# An antibody Fv at the helix and loop surface of an Rrf2 family regulator

A lysine on a loop of the target, held between two antibody aspartates, was the most distinctive residue of this site. The target was an Rrf2 family transcriptional regulator from uncultured Marvinbryantia sp., possibly a single domain of it. All structures and binding effects described here were computed, and none was measured.

Target sequence: MKVGTQFSIAVHAMLMVAYFPEVKITSEVVAQSVGCNPVIIRNAFAKLKRANLLLTKSGKGKTELARSADEISLWDIYSAIEGPDAEFIFKIHTGTSGICPVGSQICDILREHLTTAANAMKNELSAIKLSDLKNELNHKKPEK

Starting Fv: VH: QVQLVQSGAEVKKPGASVKVSCKASGYTFTGFDISWVRQAPGQGLEWMGVIDPDGDASYAQKLQGRVTMTTDTSTSTAYMELRSLRSDDTAVYYCARVLPFLYDVWGQGTTVTVSS VL: DIQMTQSPSSLSASVGDRVTITCRASEDIEILLSWYQQKPGKAPKLLIYAVDDLQTGVPSRFSGSGSGTDFTLTISSLQPEDFATYYCQQLKRGGTFGQGTKLEIK

The predicted pose of the binder on its target:
Amino acid sequence: MKVGTQFSIAVHAMLMVAYFPEVKITSEVVAQSVGCNPVIIRNAFAKLKRANLLLTKSGKGKTELARSADEISLWDIYSAIEGPDAEFIFKIHTGTSGICPVGSQICDILREHLTTAANAMKNELSAIKLSDLKNELNHKKPEK
Amino acid sequence: QVQLVQSGAEVKKPGASVKVSCKASGYTFTGFDISWVRQAPGQGLEWMGVIDPDGDASYAQKLQGRVTMTTDTSTSTAYMELRSLRSDDTAVYYCARVLPFLYDVWGQGTTVTVSS
Amino acid sequence: DIQMTQSPSSLSASVGDRVTITCRASEDIEILLSWYQQKPGKAPKLLIYAVDDLQTGVPSRFSGSGSGTDFTLTISSLQPEDFATYYCQQLKRGGTFGQGTKLEIK
Repeated sequence: MKVGTQFSIAVHAMLMVAYFPEVKITSEVVAQSVGCNPVIIRNAFAKLKRANLLLTKSGKGKTELARSADEISLWDIYSAIEGPDAEFIFKIHTGTSGICPVGSQICDILREHLTTAANAMKNELSAIKLSDLKNELNHKKPEK
Repeated sequence: QVQLVQSGAEVKKPGASVKVSCKASGYTFTGFDISWVRQAPGQGLEWMGVIDPDGDASYAQKLQGRVTMTTDTSTSTAYMELRSLRSDDTAVYYCARVLPFLYDVWGQGTTVTVSS
Repeated sequence: DIQMTQSPSSLSASVGDRVTITCRASEDIEILLSWYQQKPGKAPKLLIYAVDDLQTGVPSRFSGSGSGTDFTLTISSLQPEDFATYYCQQLKRGGTFGQGTKLEIK
């Protein structure tokens, strides 16, 4: 799976919902902004709703944030898109030879380093809130 | 090609009603809102309201109670009805497709004249 | 409703002049402001959205600036086809317009 494509599209969609709370944000509107097929947006919406990041209000059909933009991190969005195995960014092979000095040790040696790298990625994404990105959009056009 | 085509000019007497249609083509009608904007002769643009394809509408406060906006998804058509017409309702009425940050496509306009 | 106040109401200028039109919102509208050009007998034409993003096909002599409540449209070197009426529109709540600025040839 390419980490950036589906994740970045999902962040784009979440930002549109957060930025335009008075407007009905549809998959067609988001797809026009992203420049992609609306099916891609509908699939992202389904994952985001399943993860309790988006909801549809009964009676209006309007998609809204399920939680405040201050409470939604980029890690939450990444996890919603990648699913249950989001924390396993790196996969380590199994079934190595126990009589080879490399094969008997490689998984343990790698596991510690790759776990550290994955935790660093998780920590960085968890520190960035959807509201931070919304504020950056407001400041892309400083009073200049 | 995205297009909004409005119904023809109308002449009405004070106290009557008018219903203007706006037929959409070239896009998925149910994916976008439609707004109505009018312009009296020699005057500026006046926002009237907006309706989503599911029929949820919001109106300018000045017009609340006299205007009804509706849609027909089977024909991809939006409607604006203005009741209890007065001479100062004489204007060109426009429909426009709504994006969250701009109105990107406008109808050609419908002239409504209210005179005795 | 959010009120939008444009100034000036009308402006006379010559080809080649730099022209500035301002728009003030009654409350903070962030960057949710668009500019339109309208010629007699025509529907309004979008020039700029989100304060300073030019619509496709709009010449680079048009530019926008501002945020919050105060916004400016600038035409850097006026051309004969630029004589028209200009409107700002806020899109934070509803879509109210300024009263317009008529730009006339001097």

Numbering is sequential along each chain. Antibody residues are marked VH or VL, and unmarked residues belong to the target.

At the start, that lysine, Lys24, formed salt bridges with VH Asp52 and VH Asp54. CDR-H1 lay along Thr26, Glu28 and Val29, while CDR-H3 covered a hydrophobic patch around Phe20 and reached Gln32. VL met Tyr19, Phe20 and two lysines near the C-terminus. Each variant was compared with the working design, the best one found up to that point.

## The VL edge

The first variant had glutamate in place of VL Asp52, a CDR-L2 residue that lay against Lys141 and formed a salt bridge with it. Predicted binding was essentially unchanged, and the replacement was set aside. Glutamate made the same contacts, suggesting that the flexible lysine could accommodate an acid of either length.

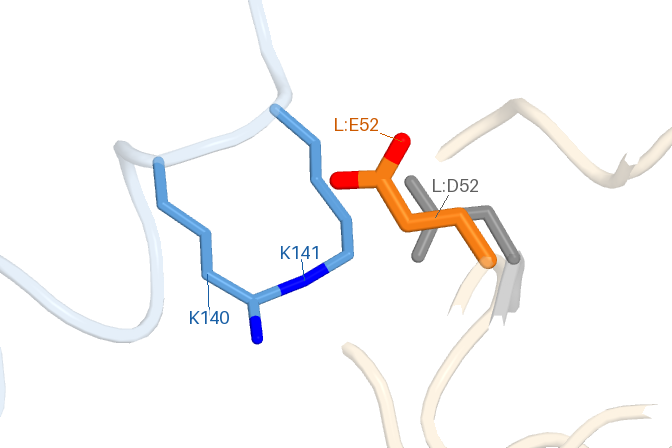
Glutamate in place of VL Asp52 near Lys140 and Lys141, with the old side chain gray, the new one orange and target residues blue. Dashes in these pictures mark polar contacts in a single prediction; the text follows the consensus of the predictions, so the two can differ.

In CDR-L1, VL Leu32 rested against Tyr19 and Phe20. Tyrosine in its place was predicted to weaken binding and was not kept. The complex could not be modelled with confidence, but a longer, rigid ring may have fitted poorly where a branched aliphatic chain had sat.

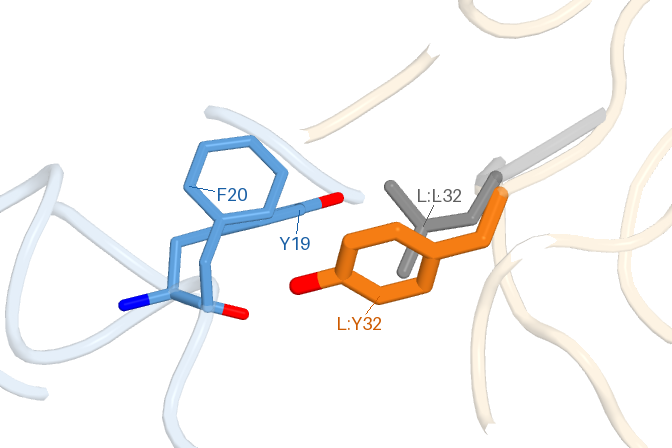
Tyrosine in place of VL Leu32, overlaid on the earlier pose beside Tyr19 and Phe20.

## The VH loops over Thr26, Phe20 and Gln32

One variant combined asparagine in place of VH Gly31, valine in place of VH Pro100 and tryptophan in place of VL Asp52. The glycine backbone had hydrogen-bonded to Thr26, the proline had touched Phe20, Val23, Ile25 and Val29, and the aspartate had paired with Lys141. Together the replacements were expected to hurt, and they were dropped. No reliable pose emerged. Altered loop geometry and the lost charge were both plausible causes, which this variant could not separate.

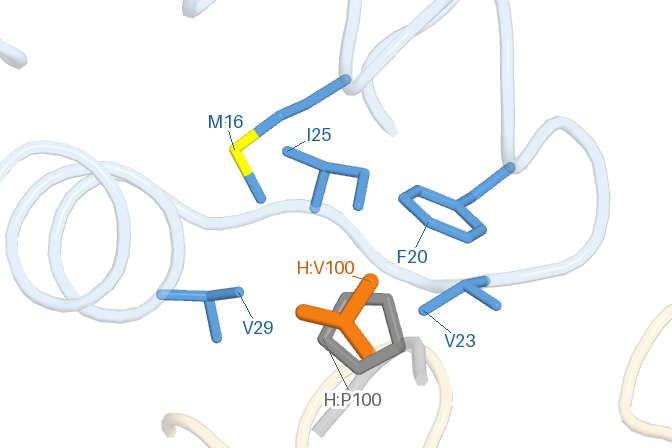
Valine in place of VH Pro100, with Met16, Phe20, Val23, Ile25 and Val29.

Next came proline in place of VH Arg97, which hydrogen-bonded to Gln32 from the base of CDR-H3. The prediction was for weaker binding, so arginine stayed. The variant's placement was uncertain. Proline cannot donate that hydrogen bond, and its ring might also have distorted the start of the loop.

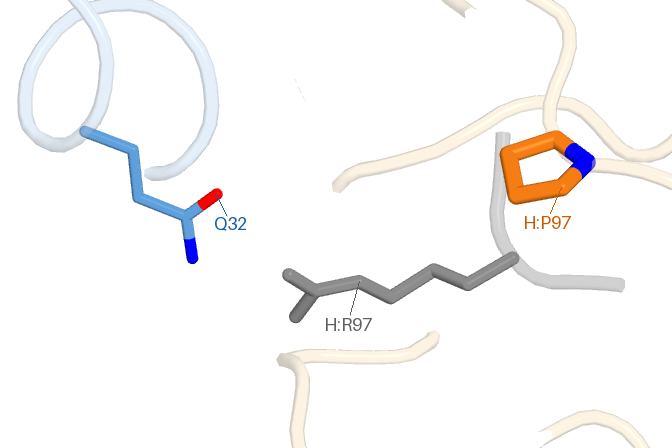
Proline in place of VH Arg97, near Gln32.

Serine was then tried alone in place of VH Gly31, the backbone partner of Thr26. This too was expected to hurt and was discarded. There was no dependable pose to inspect, but the position may have lacked room for a side chain or needed glycine's backbone freedom.

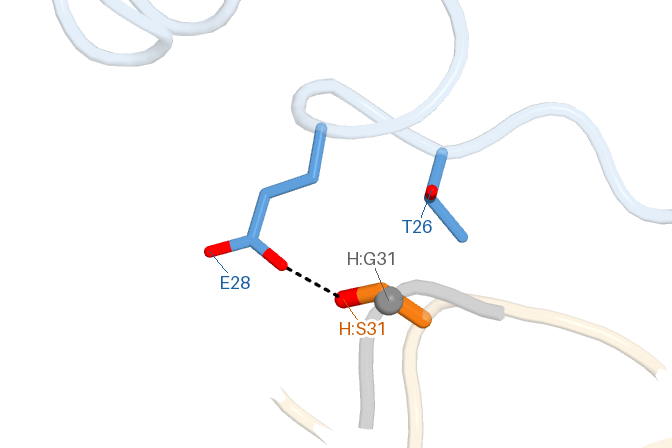
Serine in place of VH Gly31, beside Thr26 and Glu28.

Another variant had tyrosines in place of VH Asp54 and VH Leu99, and leucine in place of VH Phe101. The original residues had contacted Lys24, Gln32 and Phe20, respectively. Binding was predicted to weaken, leaving the starting design in place. The binding mode was unresolved. Losing a salt bridge while reshaping CDR-H3 could have been costly, though no single replacement could be blamed.

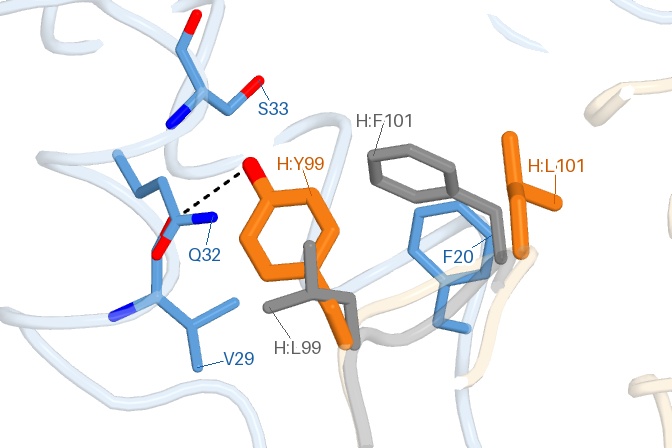
Tyrosine in place of VH Leu99 and leucine in place of VH Phe101, with Phe20, Val29, Gln32 and Ser33.

Tryptophan in place of VH Phe101 was then combined with threonine in place of VH Pro53 and glutamate in place of VL Asp52. The phenylalanine had touched Phe20, the proline had no consistent target contact, and the aspartate had bridged to Lys141. This set was predicted to strengthen binding and became the working design.

VH Trp101 reached Met16, Val29 and Ser33 as well as Phe20, VH Thr53 grazed Lys24 and Thr26, and VL Glu52 kept the salt bridge. The larger indole plausibly filled more of the surface between the target's helices. Glutamate alone had been neutral, which pointed toward the VH replacements, but neither was tested separately.

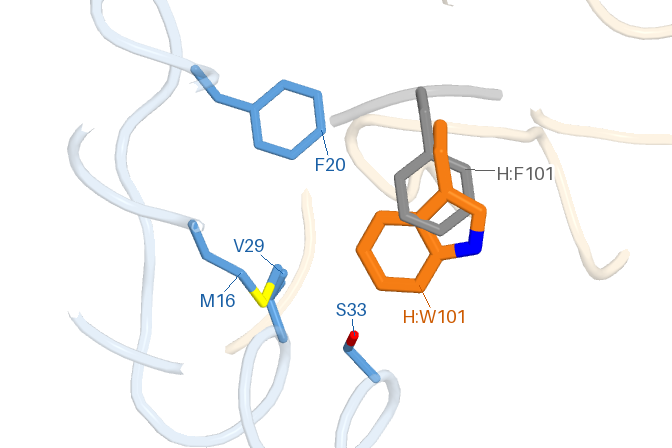
Tryptophan in place of VH Phe101, with Met16, Phe20, Val29 and Ser33.

## CDR-L1 and the aromatic pair

On this new background, alanine was put in place of VL Leu32, the neighbor of Tyr19 and Phe20. It was expected to hurt greatly and was rejected. No trustworthy pose was found, but a lone methyl group probably left much of the hydrophobic contact unfilled.

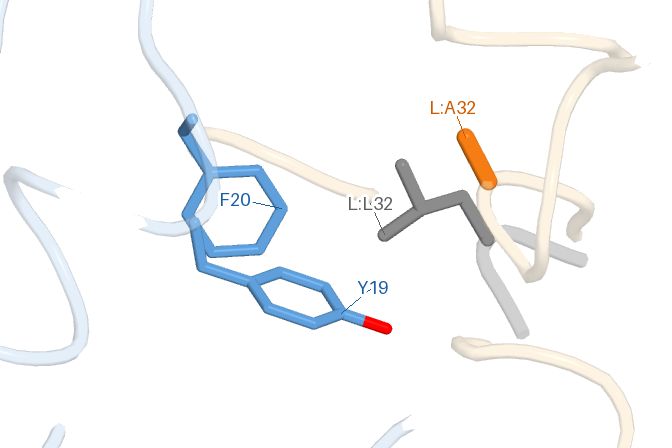
Alanine in place of VL Leu32, facing Tyr19 and Phe20.

Tyrosine in place of VL Leu32 was also revisited against the same two rings. This time binding was predicted to weaken sharply, and leucine was retained. The pose was again uncertain. With both a smaller and a larger residue disfavored, the position appeared to depend on leucine's size and shape.

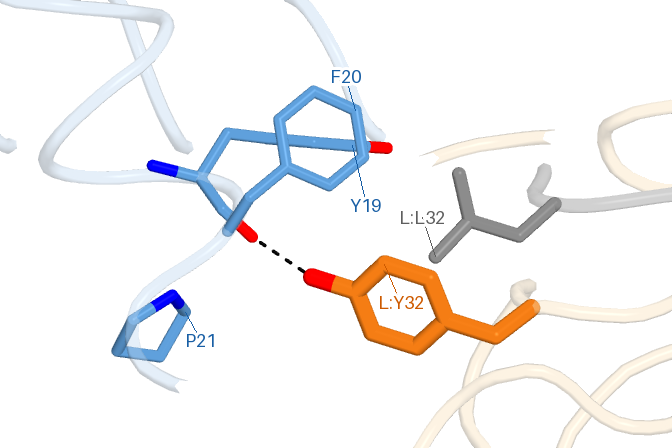
Tyrosine in place of VL Leu32, near Tyr19, Phe20 and Pro21.

## CDR-H1 and the flanking VL loops

Arginine in place of VH Gly31 put a long, charged side chain at the backbone contact with Thr26. The variant was expected to hurt and went no further. The Fv adopted a different pose, in which the arginine hydrogen-bonded to the backbone of Tyr19. As with serine, and possibly asparagine, the original arrangement seemed to tolerate a side chain poorly.

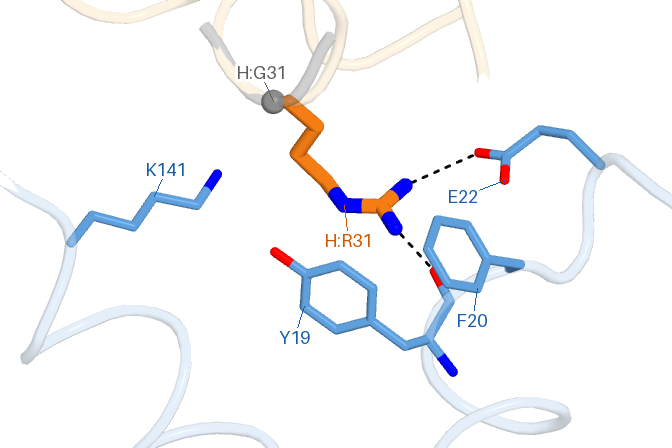
Arginine in place of VH Gly31, with the old binder overlaid on the new pose near Tyr19, Phe20, Glu22 and Lys141.

VL Val51, in CDR-L2, had no regular contact with the target. Alanine in its place made no appreciable difference to predicted binding and was not adopted. The alanine likewise stayed clear of the target. Elsewhere, VH Trp101 lost touch with Val29 and VL Glu52 lost its salt bridge to Lys141, suggesting that neither contact was essential.

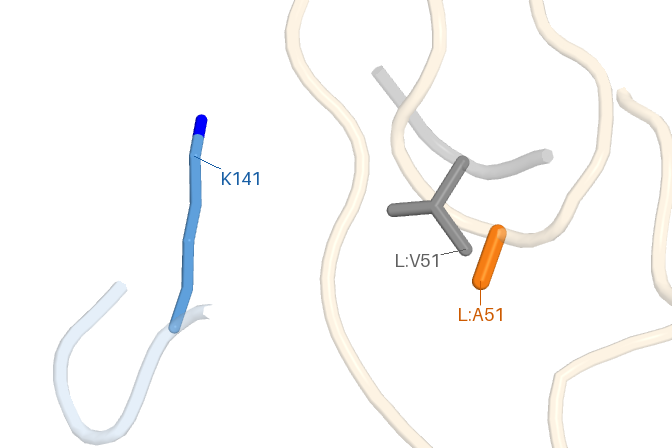
Alanine in place of VL Val51, with Lys141.

A further variant carried serine in place of VH Phe32, alanine in place of VH Leu99 and glutamine in place of VL Arg93. The phenylalanine had lain against Glu28 and Val29 and the leucine against Gln32, while the arginine, in CDR-L3, had no lasting target contact. Much weaker binding was predicted, and all three were discarded. The Fv could not be placed reliably. Shrinking two hydrophobic side chains along one helix was a likely cause, although the individual effects remained unknown.

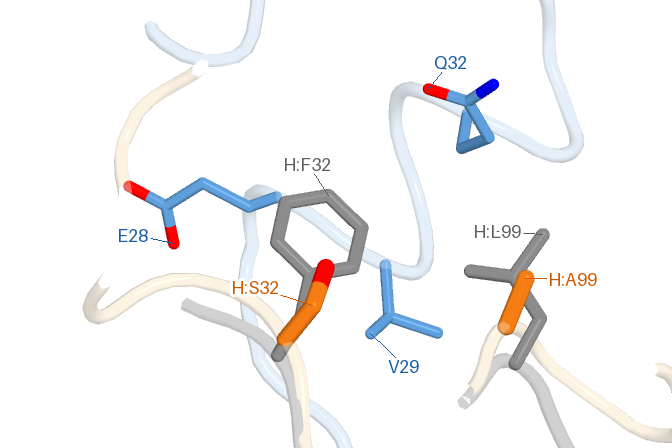
Serine in place of VH Phe32 and alanine in place of VH Leu99, overlaid on the earlier pose with Glu28, Val29 and Gln32.

Serine was next put in place of VL Ala50, whose backbone hydrogen-bonded to Lys141. This was expected to help, and it entered the working design. The serine had no persistent target contact, and VH Trp101 no longer touched Val29. The contacts did not explain the gain.

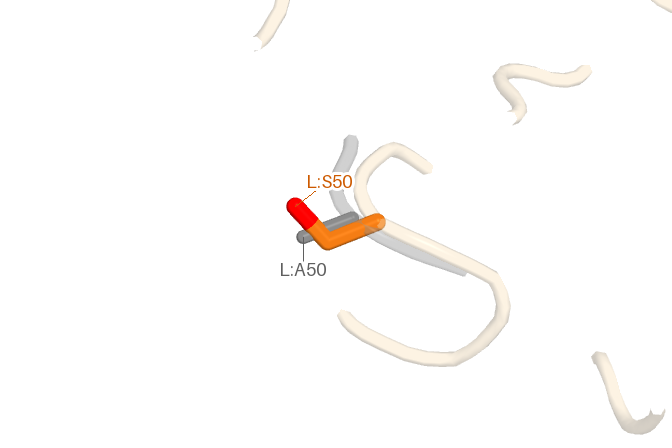
Serine in place of VL Ala50, with no target residue close enough to be drawn.

## Around Lys24 and the neighboring helices

VH Asp33, in CDR-H1, had made no sustained contact with the target. Tyrosine in its place was predicted to strengthen binding and was carried forward. It lay against Val23 and Lys24 and hydrogen-bonded to the Lys24 backbone. Tyrosine probably suited this loop because its ring could cover nonpolar atoms while its hydroxyl could reach an exposed backbone group.

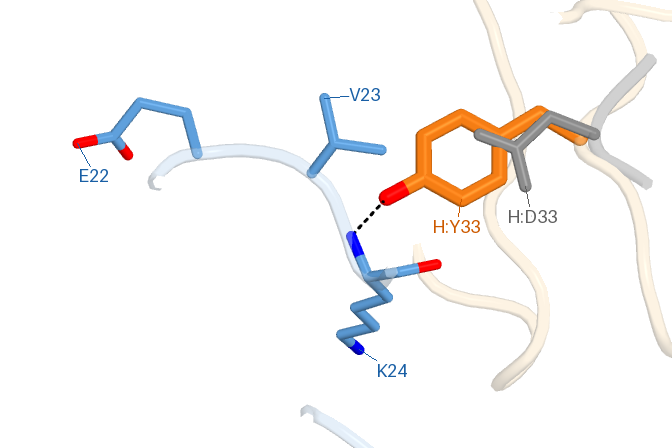
Tyrosine in place of VH Asp33, beside Glu22, Val23 and Lys24.

Tyrosine in place of VH Phe32 was then combined with phenylalanine in place of VH Trp101 and aspartate in place of VL Glu30. In the working design, VH Phe32 contacted Glu28, Val29 and Gln32, VH Trp101 met Met16, Gln32 and Ser33, and VL Glu30 only brushed Tyr19. Though chemically conservative, the set was expected to hurt severely and was not kept. It yielded no credible pose. The smaller ring at VH 101 or the added hydroxyl at VH 32 may have disturbed the fit, but neither was isolated.

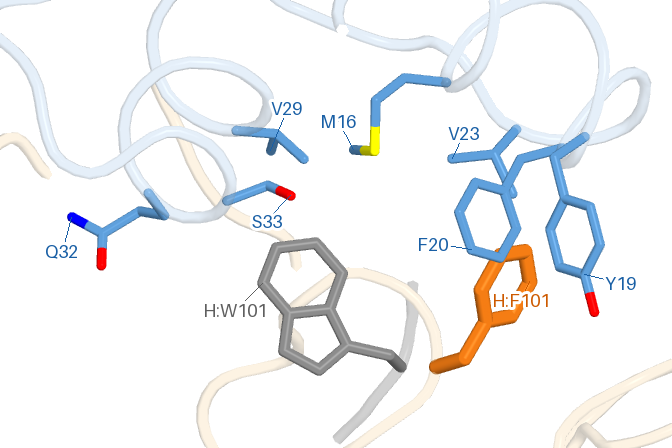
Phenylalanine in place of VH Trp101, overlaid on the earlier pose with target residues including Met16, Phe20, Gln32 and Ser33.

## The assembled interface

The best design carried VH Tyr33, VH Thr53, VH Trp101, VL Ser50 and VL Glu52. It was predicted to bind far better than the starting Fv, with moderate confidence in the modelled interface.

Final Fv: VH: QVQLVQSGAEVKKPGASVKVSCKASGYTFTGFYISWVRQAPGQGLEWMGVIDTDGDASYAQKLQGRVTMTTDTSTSTAYMELRSLRSDDTAVYYCARVLPWLYDVWGQGTTVTVSS VL: DIQMTQSPSSLSASVGDRVTITCRASEDIEILLSWYQQKPGKAPKLLIYSVEDLQTGVPSRFSGSGSGTDFTLTISSLQPEDFATYYCQQLKRGGTFGQGTKLEIK

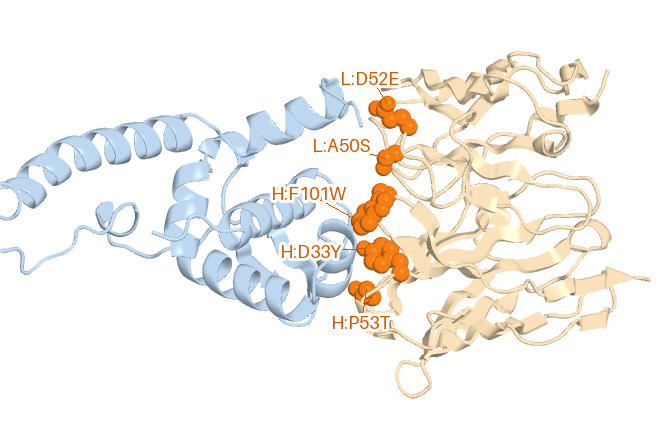
The final complex, with the target pale blue, the binder pale orange and the side chains that differ from the start as orange spheres.

The predictions favored an interface carried mainly by VH. Around Lys24, they favored acids at VH 52, 54 and 56 to pair with its charge, and tyrosine at VH 33 to meet its backbone and Val23. The helical surface appeared to suit large hydrophobic side chains, with VH Phe32 along Glu28, Val29 and Gln32, VH Leu99 at Gln32, and VH Trp101 against Met16, Gln32 and Ser33. VH Pro100 and VL Leu32 covered Phe20, although the support for VH 32, 99, 100 and 101 came only from contacts and combined replacements.

The clearest things to avoid, by these predictions, were a side chain at VH Gly31, a much smaller or an aromatic residue at VL Leu32, and proline at VH Arg97. Salt bridges to the C-terminal lysines did not persist in the final model and appeared dispensable.